Side-chain swaps in a nanobody against a DNA polymerase ligase domain

The target is the DNA polymerase ligase N-terminal domain-containing protein from Dactylosporangium, possibly just one domain of it.

Target sequence: MDDQGRATFVLHEHAKPRHHFDLRLEEDGVLRSWAVPRGLPDDPRHNRLAVAVPDHDLEHLTYTDADKSIADIGWWQEVDRNDKRIVFTLHGRGAPRTYALIRTDSDWLLHLMKA

Starting nanobody, numbered sequentially along the chain: QVQLVESGGGLVQAGGSLRLSCAASGRTDNILFTGWFRQAPGKEREIVGAILGSRGSAYYADSVRGRVTISRDYAQNTVYLQMNSLKPEDTAVYYCAAMSLDYVGNLNTVSGYGYWGQGTQVTVSS

The predicted pose of the binder on its target:
């Protein structure tokens, strides 16, 4: 059986107005999106700020221009979810990595899970 | 390497329906989008719509929205284009295309897709 039903993700990189990243997870026909100014964490001990932003249309998944590029792209898989967190694995260009998006009062934190 | 084969084209009267198929083989696990494009005589090849290799979410061009549906059969690695309420303006060669992780571009442009089928003719008579 193929890996059917895999949902898509993209990590966009923006040069302007300030250098930052957007993580977008395809779900329910849209791209659920968070701005992640410093990009995805590379150390389980240091979380990164994530700011929820409006959903984007699927056309945006592969959109690029002079100031926006694709830093990573592939599939994502939900591992666990509740009211305060979503745990998910990204299957991008490199080795798979598992993260948590953790809701706080006003924003989210993006945490790299230990392997 | 991805191989794509379209089928289901033919002659149909205006107001009728037709379903096209795109069978994929090879490294199909690397496909991000499967797109349907068309090229009418004397015109540029244009997108009709595209479906993600995931849960069947689809994009449709404005010119066909509401008249077409793209769907997927995962077991057969086949993507379908269902066209309804066909008009003479829909007469074209229809192409299946695949965007893989090896070559990612904008989903609604020809240059975004690295793999193409040979095309199948759809002719809509008045």
């Amino acid at each position: 059986m193929d890996d059917q039903g895999r949902a898509t993700f993209v990590l966009h990189e923006h040069a302007k107005p300030r250098h930052h990243f957007d993580l977008r997870l395809e779900e329910d026909g849209v791209l659920r999106s968070w701005a992640v100014p410093r990009g995805l964490p590379d150390d389980p001990r240091h979380n990164r700020l994530a700011v929820a932003v409006p959903d984007h249309d699927l056309e945006h998944l592969t959109y690029t221009d002079a100031d926006k590029s694709i830093a990573d792209i592939g599939w994502w898989q939900e591992v666990d979810r509740n009211d305060k967190r979503i745990v998910f694995t990204l299957h991008g260009r490199g080795a798979p990595r598992t993260y948590a998006l953790i809701r706080t009062d006003s924003d989210w934190l993006l945490h790299l899970m230990k392997a | 390497q991805v191989q794509l084969v379209e089928s289901g084209g033919g002659l149909v009267q205006a107001g009728g329906s037709l379903r096209l198929s795109c069978a994929a083989s090879g490294r199909t696990d690397n496909i991000l989008f499967t797109g349907w494009f068309r090229q009418a005589p004397g015109k540029e090849r244009e997108i009709v719509g595209a479906i993600l290799g995931s849960r069947g979410s689809a994009y449709y061009a404005d010119s066909v929205r509401g008249r077409v549906t793209i769907s997927r059969d995962y077991a057969q690695n086949t993507v379908y284009l269902q066209m309804n309420s066909l008009k003479p303006e829909d007469t074209a060669v229809y192409y299946c295309a695949a965007m893989s992780l090896d070559y990612v571009g904008n989903l609604n442009t020809v240059s975004g897709y690295g793999y193409w089928g040979q095309g199948t003719q759809v002719t809509v008579s008045s």

All structures and binding effects here are computed estimates that only experiment could confirm.

The first trial was N30S/S57Y. In the binder, Asn30 of CDR1 grazed the target's Trp75, and Ser57 of CDR2 hydrogen-bonded to its Glu26. The variant was predicted to bind better and became the template. Ser30 made no steady contact, while Tyr57 lay against Leu58 on a target helix. Covering that leucine may have helped, but the swaps were not tested separately.

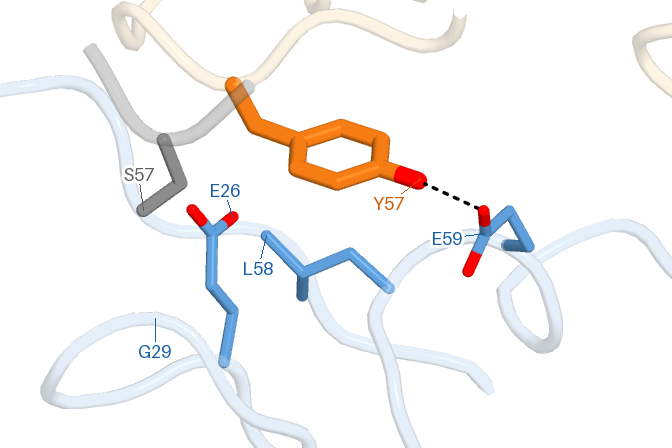
S57Y near the target's Glu26, Leu58 and Glu59, with the old side chain gray, the new one orange and target residues blue. In every panel, a dashed line is a polar contact in that particular model; the discussion ignores those that don't recur across predictions.

N106S changed a CDR3 asparagine that rested on the target's Tyr63 and hydrogen-bonded to the backbone of Thr64. Under this swap, the predicted affinity moved downward. Ser106 only brushed the target's Thr62, and the binder's Met99 lost its contact there. Serine was probably too short to reach the backbone as the amide had.

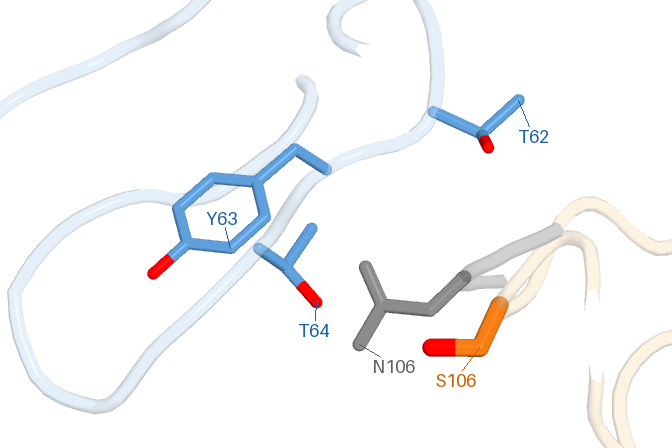
N106S beside the target's Thr62, Tyr63 and Thr64.

S54N enlarged a CDR2 serine that sat against the target's Gly5. For this variant, modelled binding deteriorated. Asn54 hydrogen-bonded to the backbone of the target's Arg6 and leaned on Arg6 and Trp75. Those contacts looked reasonable and did not explain the loss.

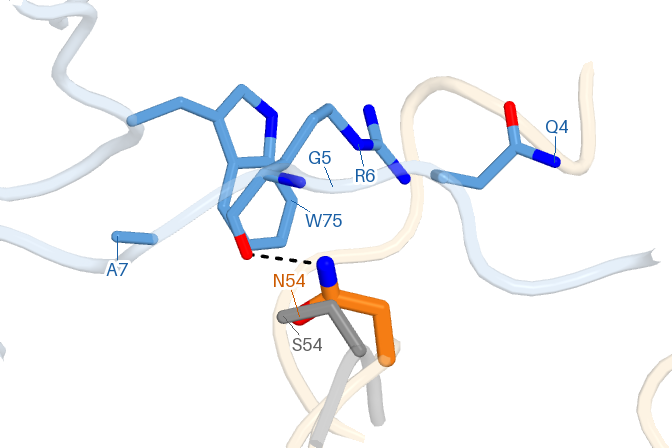
S54N with target residues Gln4 to Ala7 and Trp75.

F33Y/S54R/Y57R replaced CDR1's Phe33, which lay on the target's Leu61 and Thr62, along with Ser54 on Gly5 and Tyr57 on Leu58. The variant was computed to bind worse. Tyr33 kept only Thr62, Arg57 stayed on Leu58, and Arg54 reached Trp75 but came close to the target's Arg6. Repulsion between those arginines was one plausible cause among the three changes.

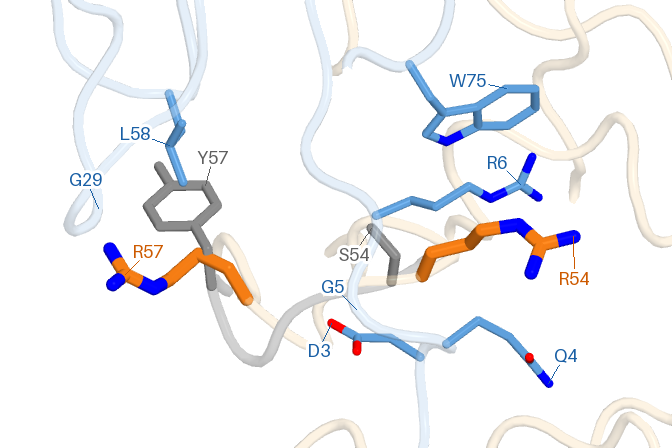
S54R and Y57R near the target's Gly5, Arg6, Leu58 and Trp75.

L52P altered a CDR2 leucine that nestled against the target's Leu58. The predicted affinity fell sharply, and the binder could not be placed with confidence. Proline has less hydrophobic reach and no backbone NH, so it may have both weakened the contact and distorted the start of the loop.

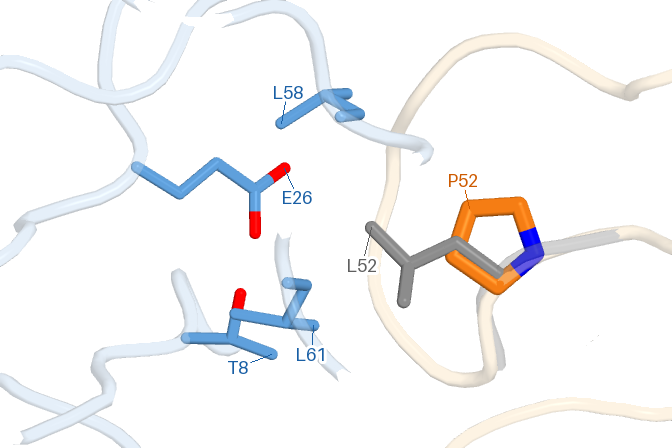
L52P laid onto the template's pose, with the target's Thr8, Glu26, Leu58 and Leu61.

N108R came at a CDR3 position where asparagine had no lasting contact with the target. Binding was predicted to improve, and this variant became the template. Arg108 formed a salt bridge with Glu59 on the target helix, while the binder's Tyr59 and Met99 lost their packing on Glu59 and Thr62, respectively. The new charge pair apparently outweighed those losses.

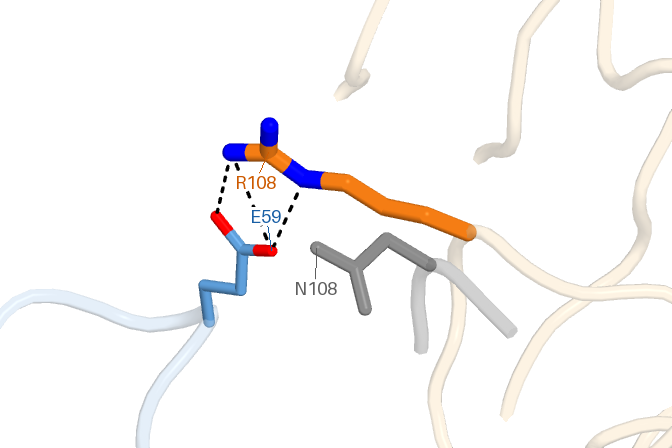
N108R and the target's Glu59.

R108V put valine in place of the arginine paired with the target's Glu59. The variant bound far worse in the prediction, with no reliable pose. A short, uncharged side chain could not maintain the salt bridge, which likely accounted for part of the drop.

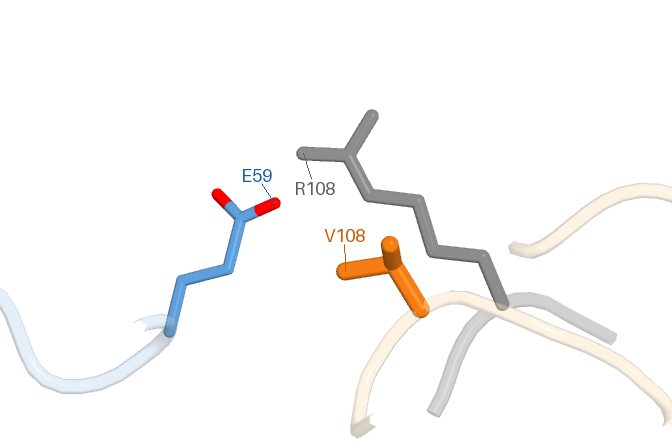
R108V and the target's Glu59.

In S54R/Y57L, the outgoing Ser54 hydrogen-bonded to the target's Glu26 and Arg6 backbone in the current template, and touched Arg6, Ala7 and Trp75. Tyr57 covered Leu58. Under the pair, the computed affinity dropped steeply, and the pose became uncertain. Arginine may again have been unwelcome beside the target's Arg6, though Leu57 could have contributed.

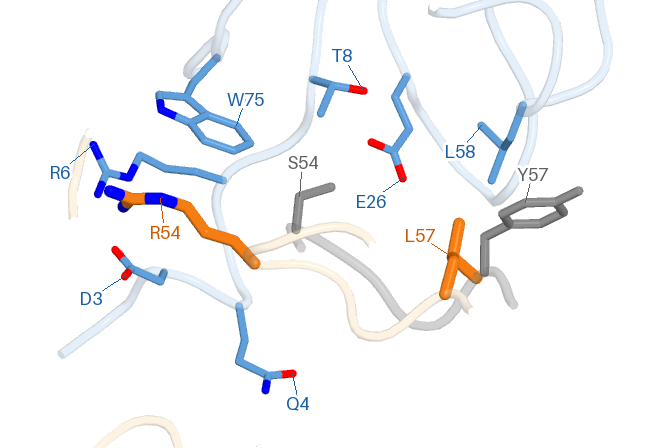
S54R and Y57L with the target's Arg6, Glu26, Leu58 and Trp75.

L107W enlarged a CDR3 leucine that rested on the target's Glu59. For this variant, predicted binding deteriorated badly. Trp107 only skimmed Glu59 and Thr62, although the binder's Tyr59 regained its packing on the glutamate. The broad, rigid indole presumably could not settle where leucine had fitted.

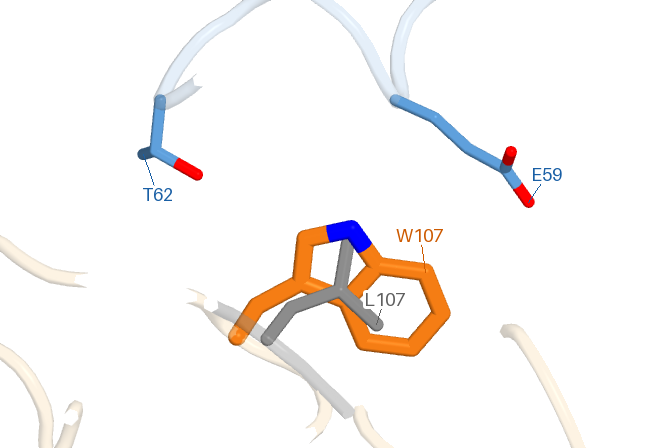
L107W beside the target's Glu59 and Thr62.

F33V shrank the CDR1 phenylalanine, which by then lay on the target's Thr62 alone. The variant was predicted to bind far better and became the template. Val33 hardly touched Thr62, but CDR2 gained contacts: Leu52 packed on the target's Leu58, and Ser54 packed on Gly5 and made a backbone hydrogen bond to Glu26. Removing the ring may have let that loop seat more closely, which would also fit the poorer showing of the earlier Tyr33 variant.

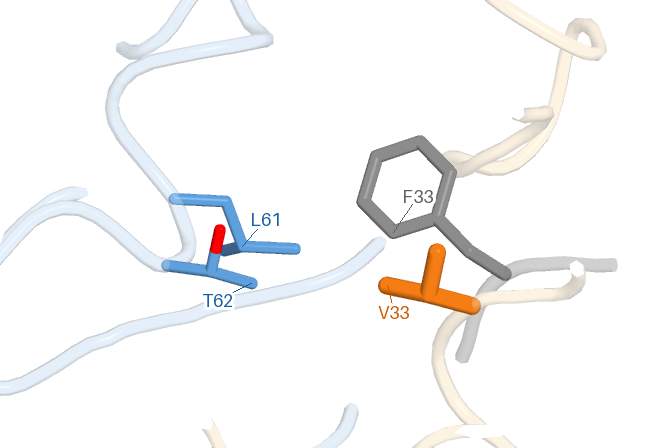
F33V beside the target's Leu61 and Thr62.

L101M exchanged a CDR3 leucine that packed on the target's strand residues Ile73 and Trp75 and hydrogen-bonded through its backbone to Arg93. The predicted affinity stayed about level, and the template kept leucine. Met101 retained Ile73 and the backbone bond, and traded Trp75 for Gly74. This patch seemed to accept either hydrophobic side chain.

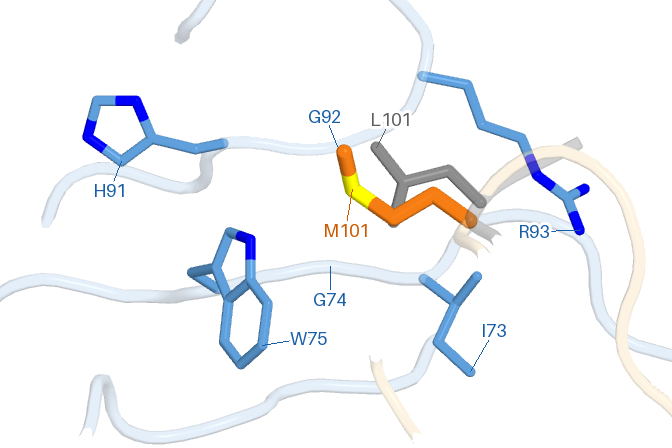
L101M among the target's Ile73, Gly74, Trp75 and Arg93.

R108I returned to the arginine that bridged to the target's Glu59. Modelled binding deteriorated severely. Ile108 found no steady partner, and the binder's Leu107 and Leu52 came away from Glu59 and Leu61, respectively. A new hydrogen bond from Tyr57 to the glutamate did not compensate. Together with the valine result, this suggested that the arginine helped hold its neighbours against the helix.

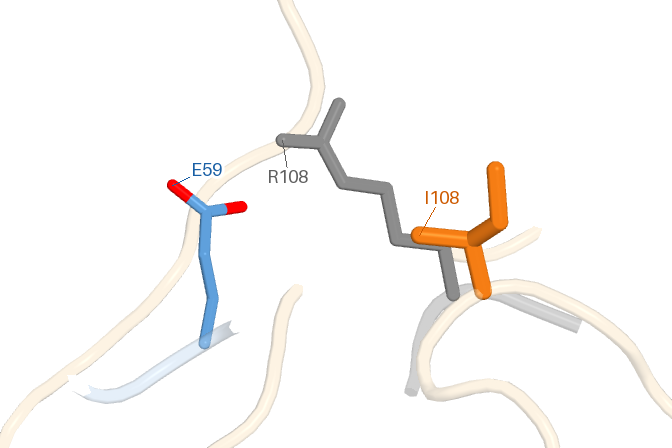
R108I and the target's Glu59.

I31V/Y59E changed two lightly engaged binder residues: Ile31 in CDR1 grazed the target's Arg6 and Trp75, and Tyr59 in CDR2 grazed its Glu59. The variant was computed to bind much worse. Val31 still brushed Trp75, but the new glutamate sat against the target's own, and both the Arg108 salt bridge and the Leu107 packing disappeared. Charge repulsion was the likelier cause, though it was not isolated.

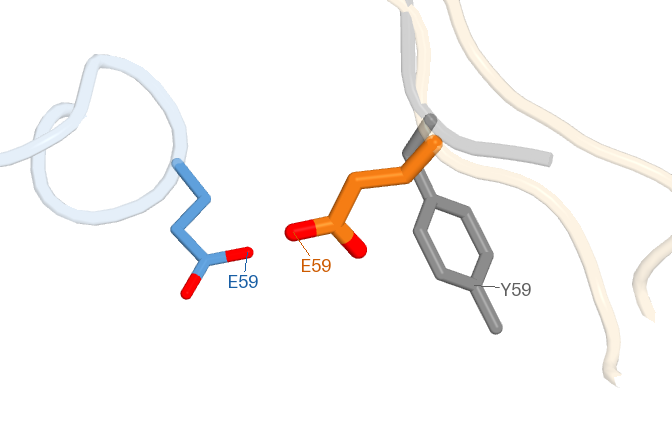
Y59E in the binder beside Glu59 of the target.

I31E/L52F replaced the same Ile31, at the edge of the target's Arg6 and Trp75, and Leu52, which lay on Leu58 and Leu61. The predicted affinity moved far downward, leaving no trustworthy pose. Phenylalanine may have been too bulky against the helix, or the added charge may have been poorly accommodated.

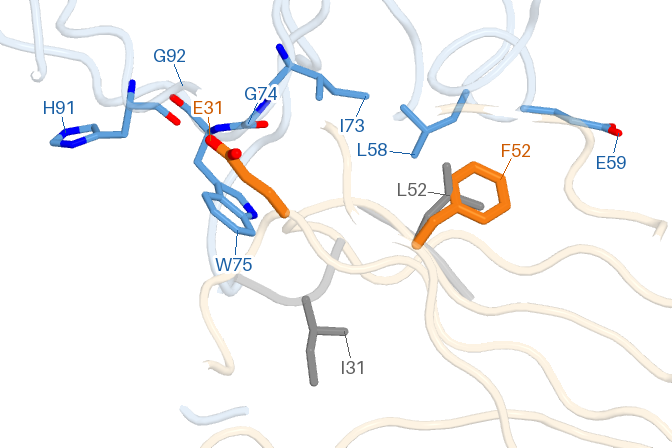
L52F and I31E laid onto the template's pose, with the target's Leu58, Glu59, Ile73 and Trp75.

L52F/Y59T/L101D changed Leu52 on the target's helical leucines, Tyr59 at the fringe of its Glu59, and Leu101 on Ile73 and Trp75. Computed binding deteriorated greatly, again without a dependable pose. Aspartate on a hydrophobic patch would be costly to strip of water, but Phe52, shared with the previous variant, was also a suspect.

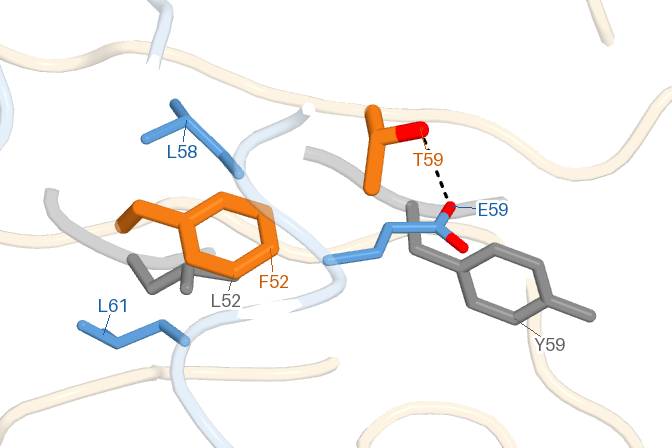
L52F and Y59T near the target's Leu58, Glu59 and Leu61.

S54H/G105Y enlarged two small residues. Ser54 fitted against target residues Gly5 to Ala7 and hydrogen-bonded to Glu26, while Gly105 in CDR3 bonded through its backbone to Thr62. The variant was predicted to bind far worse. His54 hydrogen-bonded to the Gly5 and Ala7 backbone, but the side-chain bond to Glu26 was gone. Tyr105 lost its bond to Thr62, although Leu107 picked one up. Either ring may have crowded a close approach to the target.

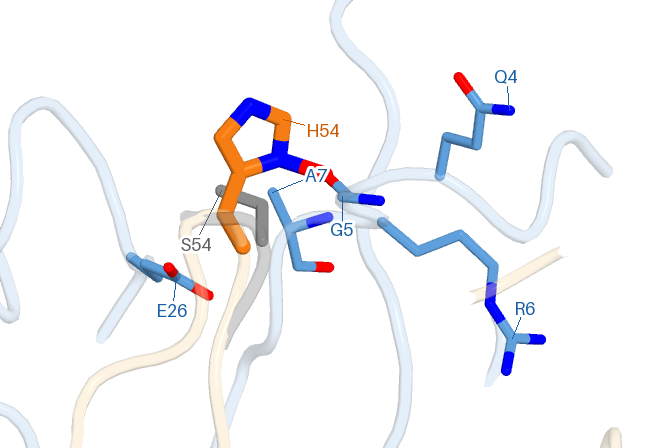
S54H with target residues Gln4 to Ala7 and Glu26.

S30G/L32G/S54L removed Ser30, which brushed the target's Trp75, and CDR1's Leu32, which covered Ile73, Gly74 and Trp75. It also replaced Ser54, the partner of Glu26. The modelled affinity fell a long way, and no convincing pose emerged. The glycines would strip away packing and loosen CDR1, and leucine has no hydroxyl to offer Glu26, so any of the swaps could have mattered.

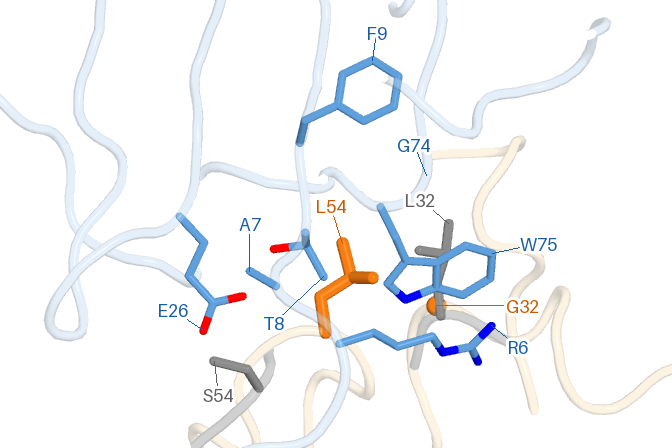
S54L and L32G laid onto the template's pose, with the target's Arg6, Glu26, Gly74 and Trp75.

Y57S/M99Q/V110P replaced Tyr57, on the target's Leu58 and Glu59, and two CDR3 residues: Met99, back in contact with Thr62, and Val110, which had no steady contact. Binding was predicted to improve, and the variant became the template. Ser57 only grazed Leu58, Gln99 hydrogen-bonded to Thr62, and Pro110 stayed clear of the target. The amide may have suited the threonine hydroxyl, and proline may have stiffened the loop, but neither was tested alone. Tyr57 was evidently dispensable in this setting.

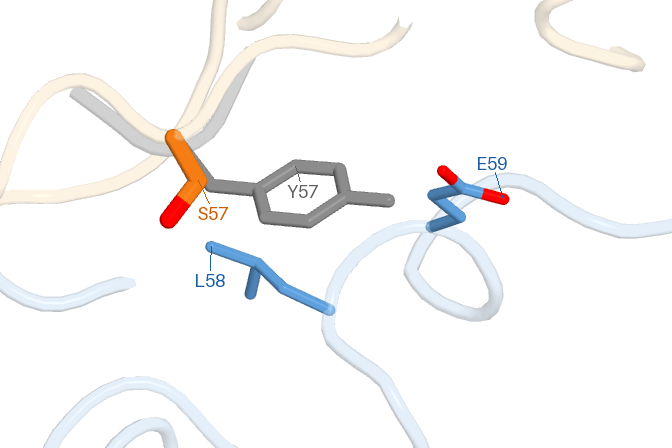
Y57S beside the target's Leu58 and Glu59.

That variant was the best of the run, with a confidently modelled interface and far better predicted binding than the start. It carried N30S/F33V/M99Q/N108R/V110P, with position 57 back at its original serine.

Final sequence: QVQLVESGGGLVQAGGSLRLSCAASGRTDSILVTGWFRQAPGKEREIVGAILGSRGSAYYADSVRGRVTISRDYAQNTVYLQMNSLKPEDTAVYYCAAQSLDYVGNLRTPSGYGYWGQGTQVTVSS

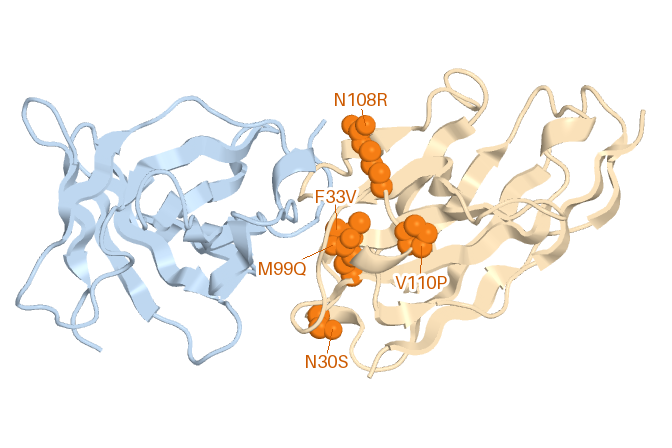
The final complex, with the target pale blue, the binder pale orange and side chains that differ from the start as orange spheres.

Against this target, the predictions favor a binder that meets the helix with both charge and leucine-sized packing: Arg108 paired with the target's Glu59, Leu107 resting on that glutamate, and Leu52 on Leu58 and Leu61. Along the adjoining target loop they favor hydrogen bonding, from the binder's Asn106 to the Thr64 backbone and from the Gly105 backbone and perhaps Gln99 to Thr62. A smaller side chain at binder position 33, valine in place of phenylalanine, gave the largest predicted gain.

The target's Ile73 and Trp75 appear to want hydrophobic cover, supplied by Leu32 and by leucine or methionine at 101, with Val104 also on Ile73. Between its Gly5 and Glu26, the predictions favor the small, polar Ser54, since every variant with something larger there fared worse. The final model also paired the binder's Arg55 and framework Arg72 with the target's Asp28 and Asp3, respectively, though neither was tested.

The predictions argue against proline at binder position 52, tryptophan at 107, serine at 106, and valine or isoleucine at 108. On the weaker evidence of combined swaps, they also discourage rings at 52 or 105, an acid on the hydrophobic patch, and like charges beside the target's Arg6 or Glu59.